Researcher: The target is a DinB-like domain-containing protein from Flavobacteriia, possibly a single domain of it: MFQLKDINSDEYSDYYSSYLSLVDQEAALDHVLQDSLESTLSLLDDIDKPFSYKYAANKWSIGQVLMHDIDTERVFAYRALRFMRKDASVLPGFDQDVFVDALGDLAFAKAELQQSIIATRNATIQLFKNVTEESLKFKGNASGQVMTARVIPFLIAGHNSHHEKVIRERYLT

The starting design is a 76-residue minibinder: METPEERLRRVLGEEVRIEELLKAFIDWAHDEHPGGDPPDPIIKEVLRLKAEATTEAAKRANVKKIKRLAREMRAR

This is the structural model for those sequences.
């Protein structure tokens, strides 16, 4: 199955290059999502702050960051589905600040959030089972920007790695 | 270590290549608005301006446009 190094730069917007840079070039599509899940589960074990914690007044809480990761994965998985079905329509973008604001005052229990992370990731992994190489390479349109289904597992992993780094460096220090 | 905000502020005041400006702006945008999508029309326009600039003259002209947009977004 494809490795990140097989992905051409014409398959994604420059906006995502920094996320992809956090993923090993030899990471394989059929393992990258599981490896990312294992890293996220390790992060959850390392968090010694309440999930309501913010390192600054205008920043998200830890729980909000993790929910943003879940939401983003769901949107990206939906896009992967549409692209693998060769849907050429322009899919809408989403505003992550609007999404996080909609969560309101939710209290994020670690166990419930962990269950959501696992369930979401397992669904995404299954989405990429039994796929054709042709469907994975179809160049879809996300909010006016090119995106293939095959880049999406690496984007999910890189985006999760970005936020793991943020949590460890800014919230847990 | 230079934060994304500090880097963008510095880069906006320097003569820089379009690639360096884009990286500083996108890193700043990820730090201010952590997201899996470019949510703001300004970010989309910056990406478009970078992509269309294939000659050195276009790159220099579009650096000025991108700096104006970056300043506009930071002021919000």
């Amino acid at each position: 199955m494809f490795q990140l190094k097989d992905i051409n730069s014409d398959e994604y917007s420059d906006y995502y290059s920094s996320y992809l840079s956090l993923v090993d070039q030899e990471a394989a599509l059929d393992h990258v999502l599981q490896d990312s899940l294992e890293s996220t589960l390790s992060l959850l074990d390392d968090i010694d702050k309440p999930f309501s914690y913010k390192y600054a007044a205008n920043k998200w809480s830890i729980g909000q960051v993790l929910m943003h990761d879940i939401d983003t994965e769901r949107v990206f998985a939906y896009r992967a589905l549409r692209f693998m079905r060769k849907d050429a329509s322009v899919l809408p973008g989403f505003d992550q600040d609007v999404f996080v604001d909609a969560l309101g005052d939710l209290a994020f229990a670690k166990a419930e959030l962990q269950q959501s992370i696992i369930a979401t990731r397992n669904a995404t992994i299954q989405l990429f089972k039994n796929v054709t190489e042709e469907s994975l390479k179809f160049k879809g349109n996300a909010s006016g920007q090119v995106m293939t289904a095959r880049v999406i597992p690496f984007l999910i992993a890189g985006h999760n790695s970005h936020h793991e780094k943020v949590i460890r460096e800014r919230y847990l220090t | 270590m230079e934060t994304p905000e500090e880097r963008l502020r510095r880069v906006l005041g320097e003569e820089v290549r379009i690639e360096e400006l884009l990286k500083a702006f996108i890193d700043w945008a990820h730090d201010e608005h952590p997201g899996g999508d470019p949510p703001d029309p300004i970010i989309k326009e910056v990406l478009r301006l970078k992509a269309e600039a294939t000659t050195e003259a276009a790159k220099r002209a579009n650096v000025k446009k991108i700096k104006r947009l970056a300043r506009e977004m930071r002021a919000r």

Where do they meet?

Modeller: The binder's second and third helices and the loop between them face a largely helical site. The target offers aromatic residues, including Tyr15, Tyr16, Tyr19 and Phe94, among histidines and charged residues such as Asp14, Arg79 and Arg170. All structures and binding effects here are computed, not measured.

Researcher: Would changing the binder's Asp31 to Glu leave binding unaffected?

Modeller: Essentially, the predictions say. Both acids form a salt bridge from the second helix to the target's Arg170, so the extra length seems immaterial. Asp31 stays.

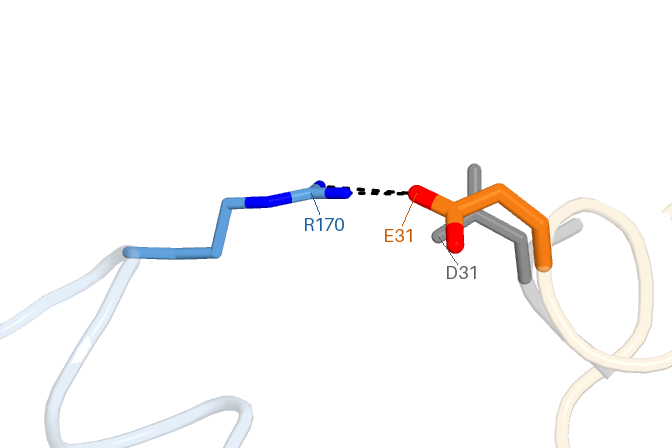
Asp31 to Glu beside the target's Arg170, with the old side chain gray, the new one orange and target residues blue. These views use one predicted model apiece and draw its polar contacts as dashes; the description keeps to bonds found in a majority of the models.

Researcher: Does changing Pro39 to Val leave less affinity than the starting design has?

Modeller: No, it is predicted to hold far more. In the binder's loop, proline rests against the target's Asp95 and Gln96, while valine lies against Phe94 and Asp95. A branched hydrocarbon probably suits the aromatic neighbour, and losing proline's ring may let the loop settle. This becomes the best design so far.

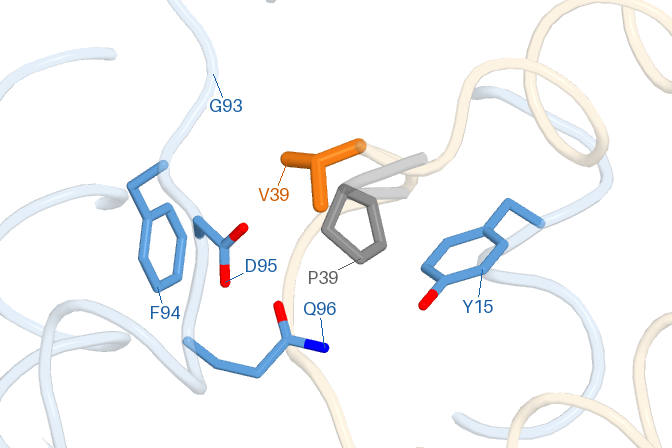
Pro39 to Val with the target's Tyr15, Gly93, Phe94, Asp95 and Gln96.

Researcher: Is Ala53 to Ser favourable or unfavourable?

Modeller: Neither; it looks neutral in the model. Neither residue at this loop position keeps contact with the target, so the added hydroxyl has no partner there. Ala53 stays.

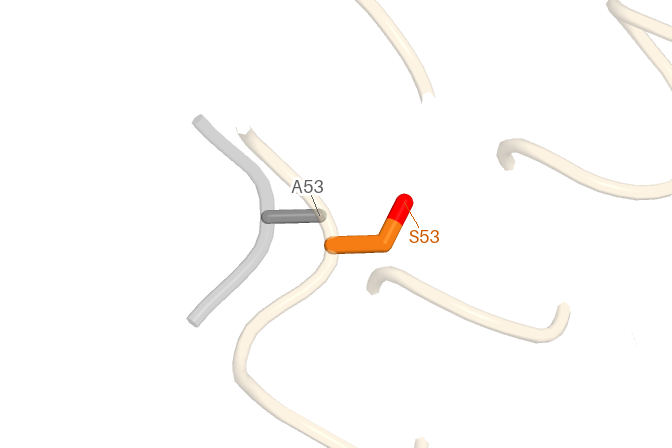
Ala53 to Ser, with no target residue near enough to draw.

Researcher: Does Lys44 to Asp bind more tightly or more loosely than the best design so far?

Modeller: Far more loosely, by prediction. Lysine, on the third helix, only grazes the target's Ser143, and aspartate makes no lasting contact. So small a loss hardly explains the result; the reversed charge or aspartate's poor fit in helices may contribute. Lys44 stays.

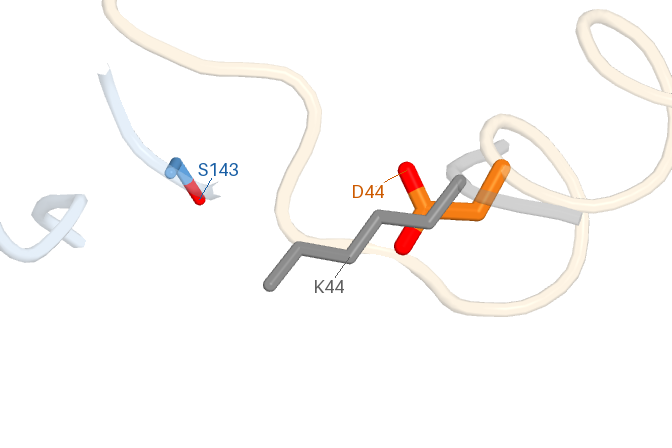
Lys44 to Asp near the target's Ser143.

Researcher: Would you expect His30 to Asp to help the binder engage?

Modeller: No, predicted engagement is about the same. From the second helix, histidine lies against the target's Tyr15 and Tyr19 and hydrogen-bonds to Ser18, Tyr19 and the Tyr15 backbone. Aspartate keeps only a hydrogen bond to Tyr15. The contacts don't explain why this costs so little. His30 stays.

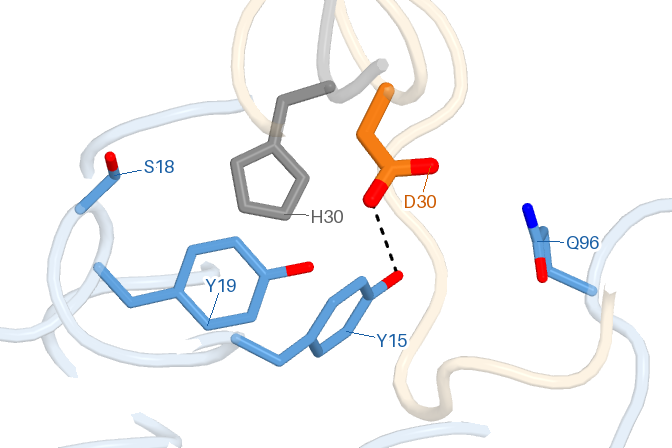
His30 to Asp with the target's Tyr15, Ser18, Tyr19 and Gln96.

Researcher: Should Leu22 to Phe be avoided?

Modeller: No, it boosts predicted binding. Both residues sit against the target's Asp14 from the second helix. The broader ring may cover that surface better, although the binder's Leu47 loses touch with Asp14. Phe22 joins Val39 in the best design so far.

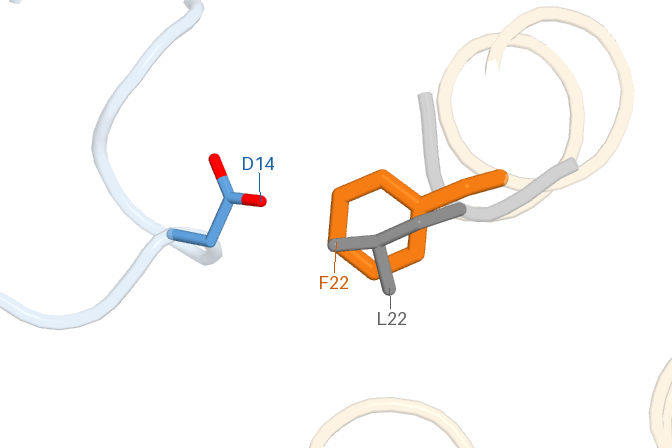
Leu22 to Phe beside the target's Asp14.

Researcher: Is it true that Lys44 to Arg makes no difference to binding?

Modeller: Yes, essentially none is predicted. Arginine turns the glancing contact with the target's Ser143 into a hydrogen bond, without evident benefit. Given the aspartate result, a long, positive side chain may matter more than that bond. Lys44 stays.

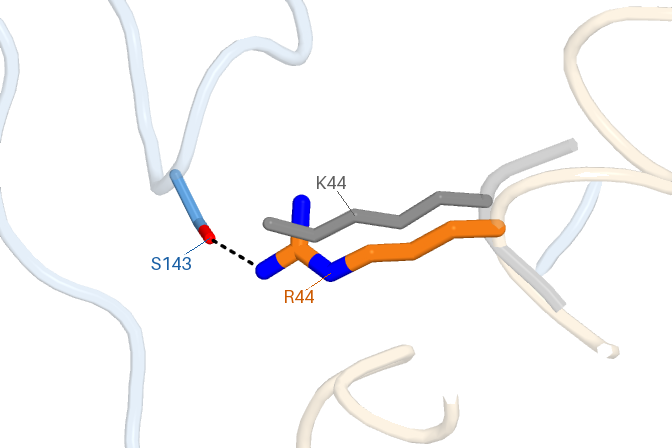
Lys44 to Arg near the target's Ser143.

Researcher: Does Leu47 to Tyr retain less affinity than the best design so far?

Modeller: Yes, far less in the predictions. Leucine, on the third helix, nestles against the target's Tyr15. Tyrosine keeps that contact, reaches Asp14 and hydrogen-bonds to the Tyr15 backbone, but the binder's Lys50 loses its salt bridge to Asp14. The ring probably crowds this corner, so Leu47 stays.

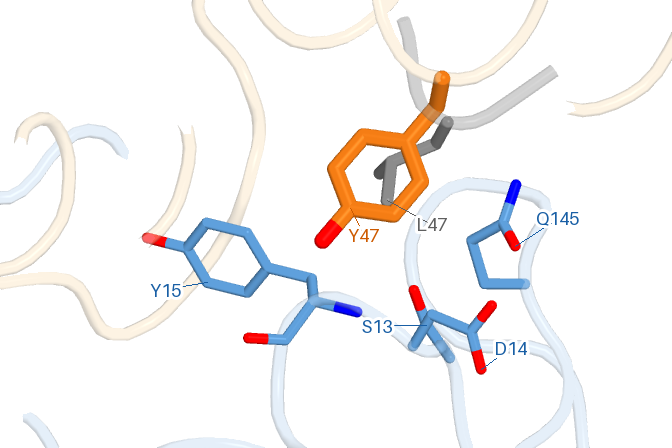
Leu47 to Tyr with the target's Ser13, Asp14, Tyr15 and Gln145.

Researcher: Is Asp37 to Trp favourable or unfavourable?

Modeller: Strongly unfavourable, as modelled. This loop aspartate forms a salt bridge with the target's Arg79, hydrogen-bonds to Tyr16 and the Phe94 backbone, and lies against Gly93 and Phe94. Tryptophan merely brushes Tyr15, Phe94 and Gln96. The binder's Gly36 also loses its bond to Tyr16, and Asp27 replaces His30 in bonding to the target's Ser18. A bulky, uncharged ring apparently cannot serve this polar spot. Asp37 stays.

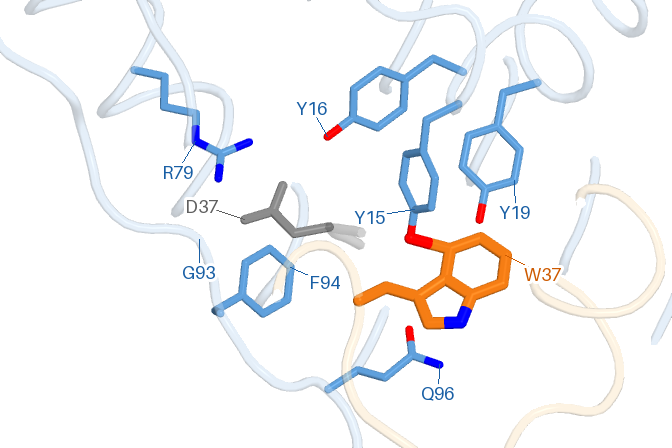
Asp37 to Trp with target residues including Tyr16, Arg79, Phe94 and Gln96.

Researcher: Does Phe22 to Tyr bind more tightly or more loosely?

Modeller: More loosely, the model suggests. Tyrosine still rests against the target's Asp14 and adds a hydrogen bond to its backbone. That bond may not repay the cost of stripping water from the hydroxyl. Phe22 stays.

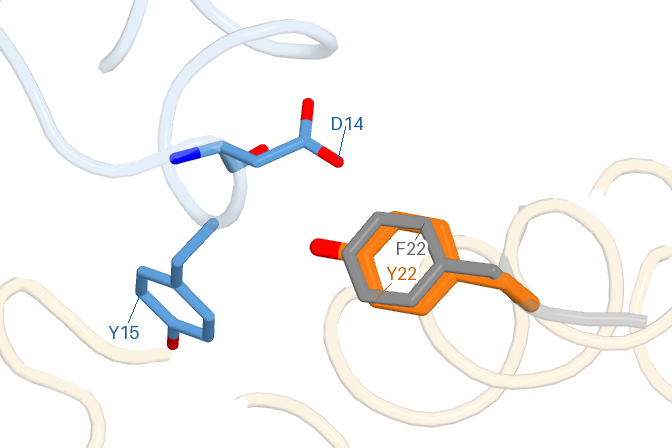
Phe22 to Tyr with the target's Asp14 and Tyr15.

Researcher: Would you expect Asp31 to Trp to help?

Modeller: No, computed engagement is about unchanged. Tryptophan gives up the salt bridge and spreads across the target's His162, Lys165, Val166, Glu169 and Arg170. The binder's Glu32 takes over pairing with Arg170 and His30 bonds to the target's His162, while the binder's His33 and Asp37 lose contact with Gln96 and Gly93, respectively. Gains and losses seem to cancel, and Asp31 stays.

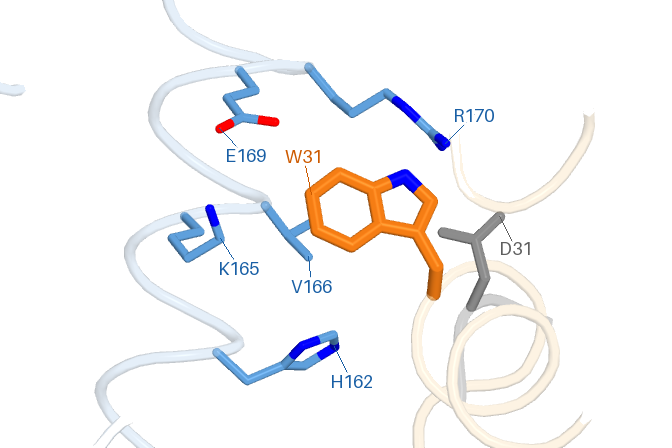
Asp31 to Trp with the target's His162, Lys165, Val166, Glu169 and Arg170.

Researcher: Should Asp31 to Gln be avoided?

Modeller: Yes, predicted binding drops. Glutamine is uncharged and only skims the target's Arg170. Losing the salt bridge seems costly unless something compensates, as with tryptophan. Asp31 stays.

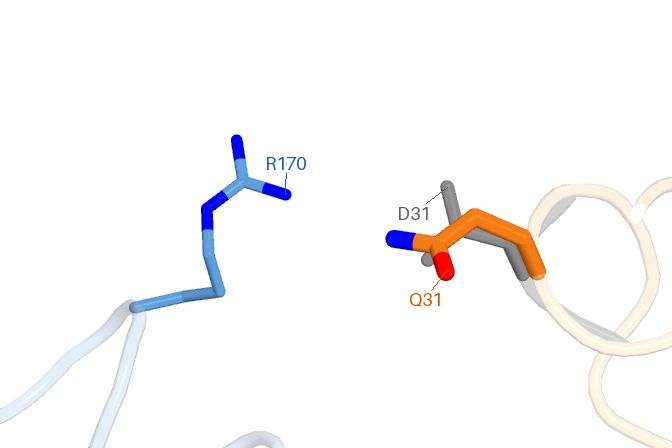
Asp31 to Gln beside the target's Arg170.

Researcher: Would Ile26 to Tyr leave binding unaffected?

Modeller: No, it is expected to drop sharply. Isoleucine, on the second helix, lightly touches the target's Tyr15. Tyrosine presses against Tyr15 and Ser18 and hydrogen-bonds to the backbone of Tyr15, Ser17 and Ser18, while the binder's His30 loses its bond to Ser18. The new contacts don't account for the drop, though the large ring may strain the fit. Ile26 stays.

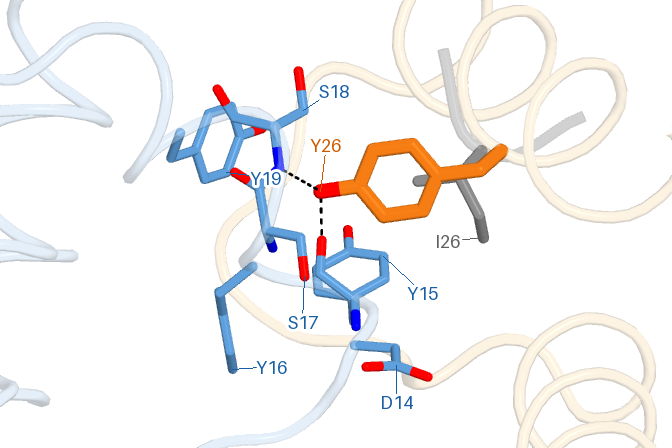
Ile26 to Tyr with the target's stretch from Asp14 to Tyr19.

Researcher: Does Leu47 to Phe retain less affinity than the best design so far?

Modeller: Yes, much less is predicted. Phenylalanine keeps leucine's contact with the target's Tyr15, but the binder's Phe22 and Lys50 both lose hold of Asp14. Tyrosine here also breaks the Lys50 salt bridge, which points to the ring's bulk more than the hydroxyl. Leu47 stays.

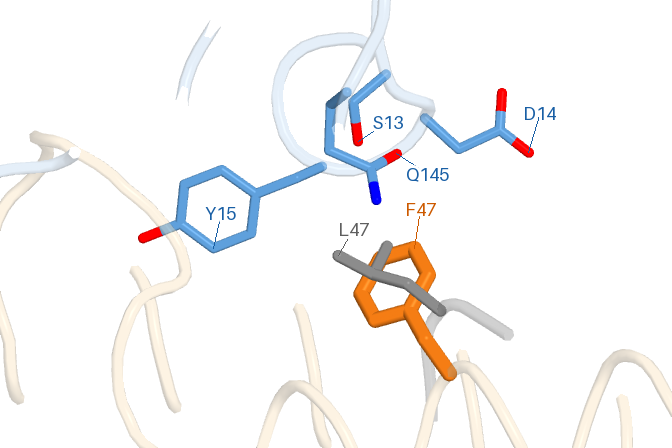
Leu47 to Phe with the target's Ser13, Asp14, Tyr15 and Gln145.

Researcher: Is Pro34 to Gly favourable or unfavourable?

Modeller: Favourable, according to the predictions. This loop proline lies against the target's Trp60 and His163, its backbone bonding to Gln96. Glycine instead makes backbone hydrogen bonds to Tyr19, His68, His159 and His163. The binder's Asp37 gains a backbone bond to Gln96 but leaves Gly93, and Lys44 now bonds to the target's Ser143. Small, flexible glycine probably lets the backbone approach these polar groups. Gly34 enters the best design so far.

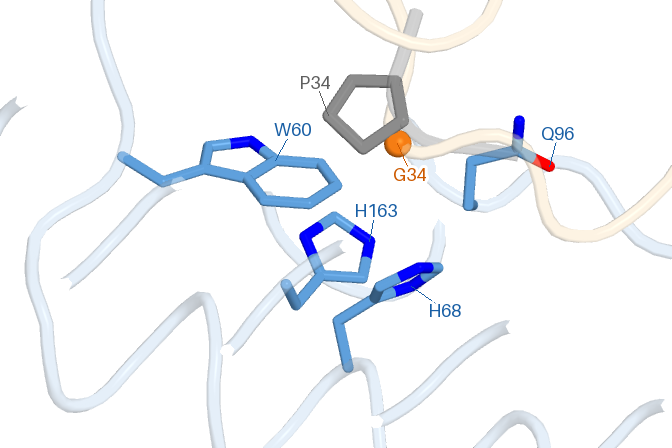
Pro34 to Gly with the target's Trp60, His68, Gln96 and His163.

Researcher: Does Asp37 to Asn bind more tightly or more loosely?

Modeller: Far more loosely, as computed. Asparagine loses the target's Arg79, Tyr16, Phe94 and Gln96, touching and hydrogen-bonding to Asp95 instead. The binder's His30 gains a backbone bond to His162, but its Gly34 lets go of Tyr19 and His159, and its His33 of Asp97. Asparagine is nearly aspartate's shape, so the negative charge appears to anchor the loop. Asp37 stays.

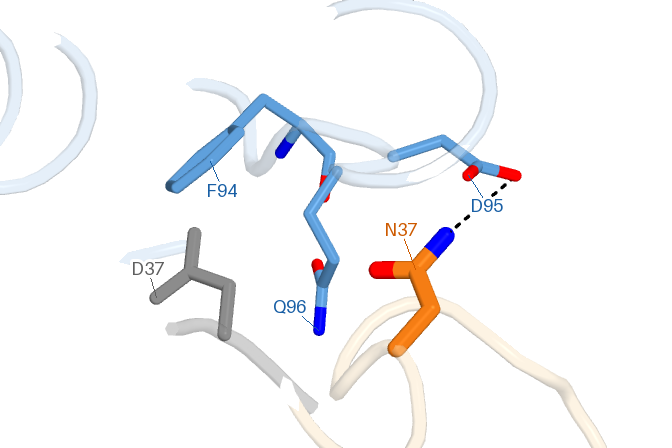
Asp37 to Asn, with the old binder laid onto the new pose beside the target's Phe94, Asp95 and Gln96.

Researcher: Which design is best overall?

Modeller: The one carrying Pro39 to Val, Leu22 to Phe and Pro34 to Gly. It is predicted to bind far better than the start, with a confidently modelled interface: METPEERLRRVLGEEVRIEELFKAFIDWAHDEHGGGDPVDPIIKEVLRLKAEATTEAAKRANVKKIKRLAREMRAR

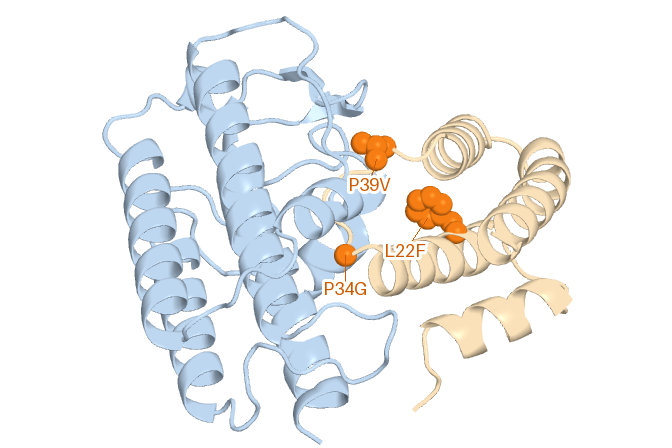
The final complex, with the target pale blue, the binder pale orange and side chains that differ from the start as orange spheres.

Researcher: What does this target want from a binder?

Modeller: The predictions favour a closely fitting loop, with Asp37 paired to the target's Arg79, Val39 against its Phe94, and Gly34 presenting backbone to its histidines and Tyr19. Around the target's Asp14 and Tyr15, they favour Phe22, aliphatic Ile26 and Leu47, and an undisturbed salt bridge from Lys50. Binder position 44 does well with lysine or arginine, and position 31 with an acid facing the target's Arg170, though tryptophan is tolerated. Positions 30 and 53 accept the changes tried.

They argue against removing the charge at 37, aromatic rings at 47, tyrosine at 22 or 26, aspartate at 44 and glutamine at 31. Each of those tyrosines adds hydrogen bonding yet lowers predicted binding, so fit appears to matter more here than extra contacts.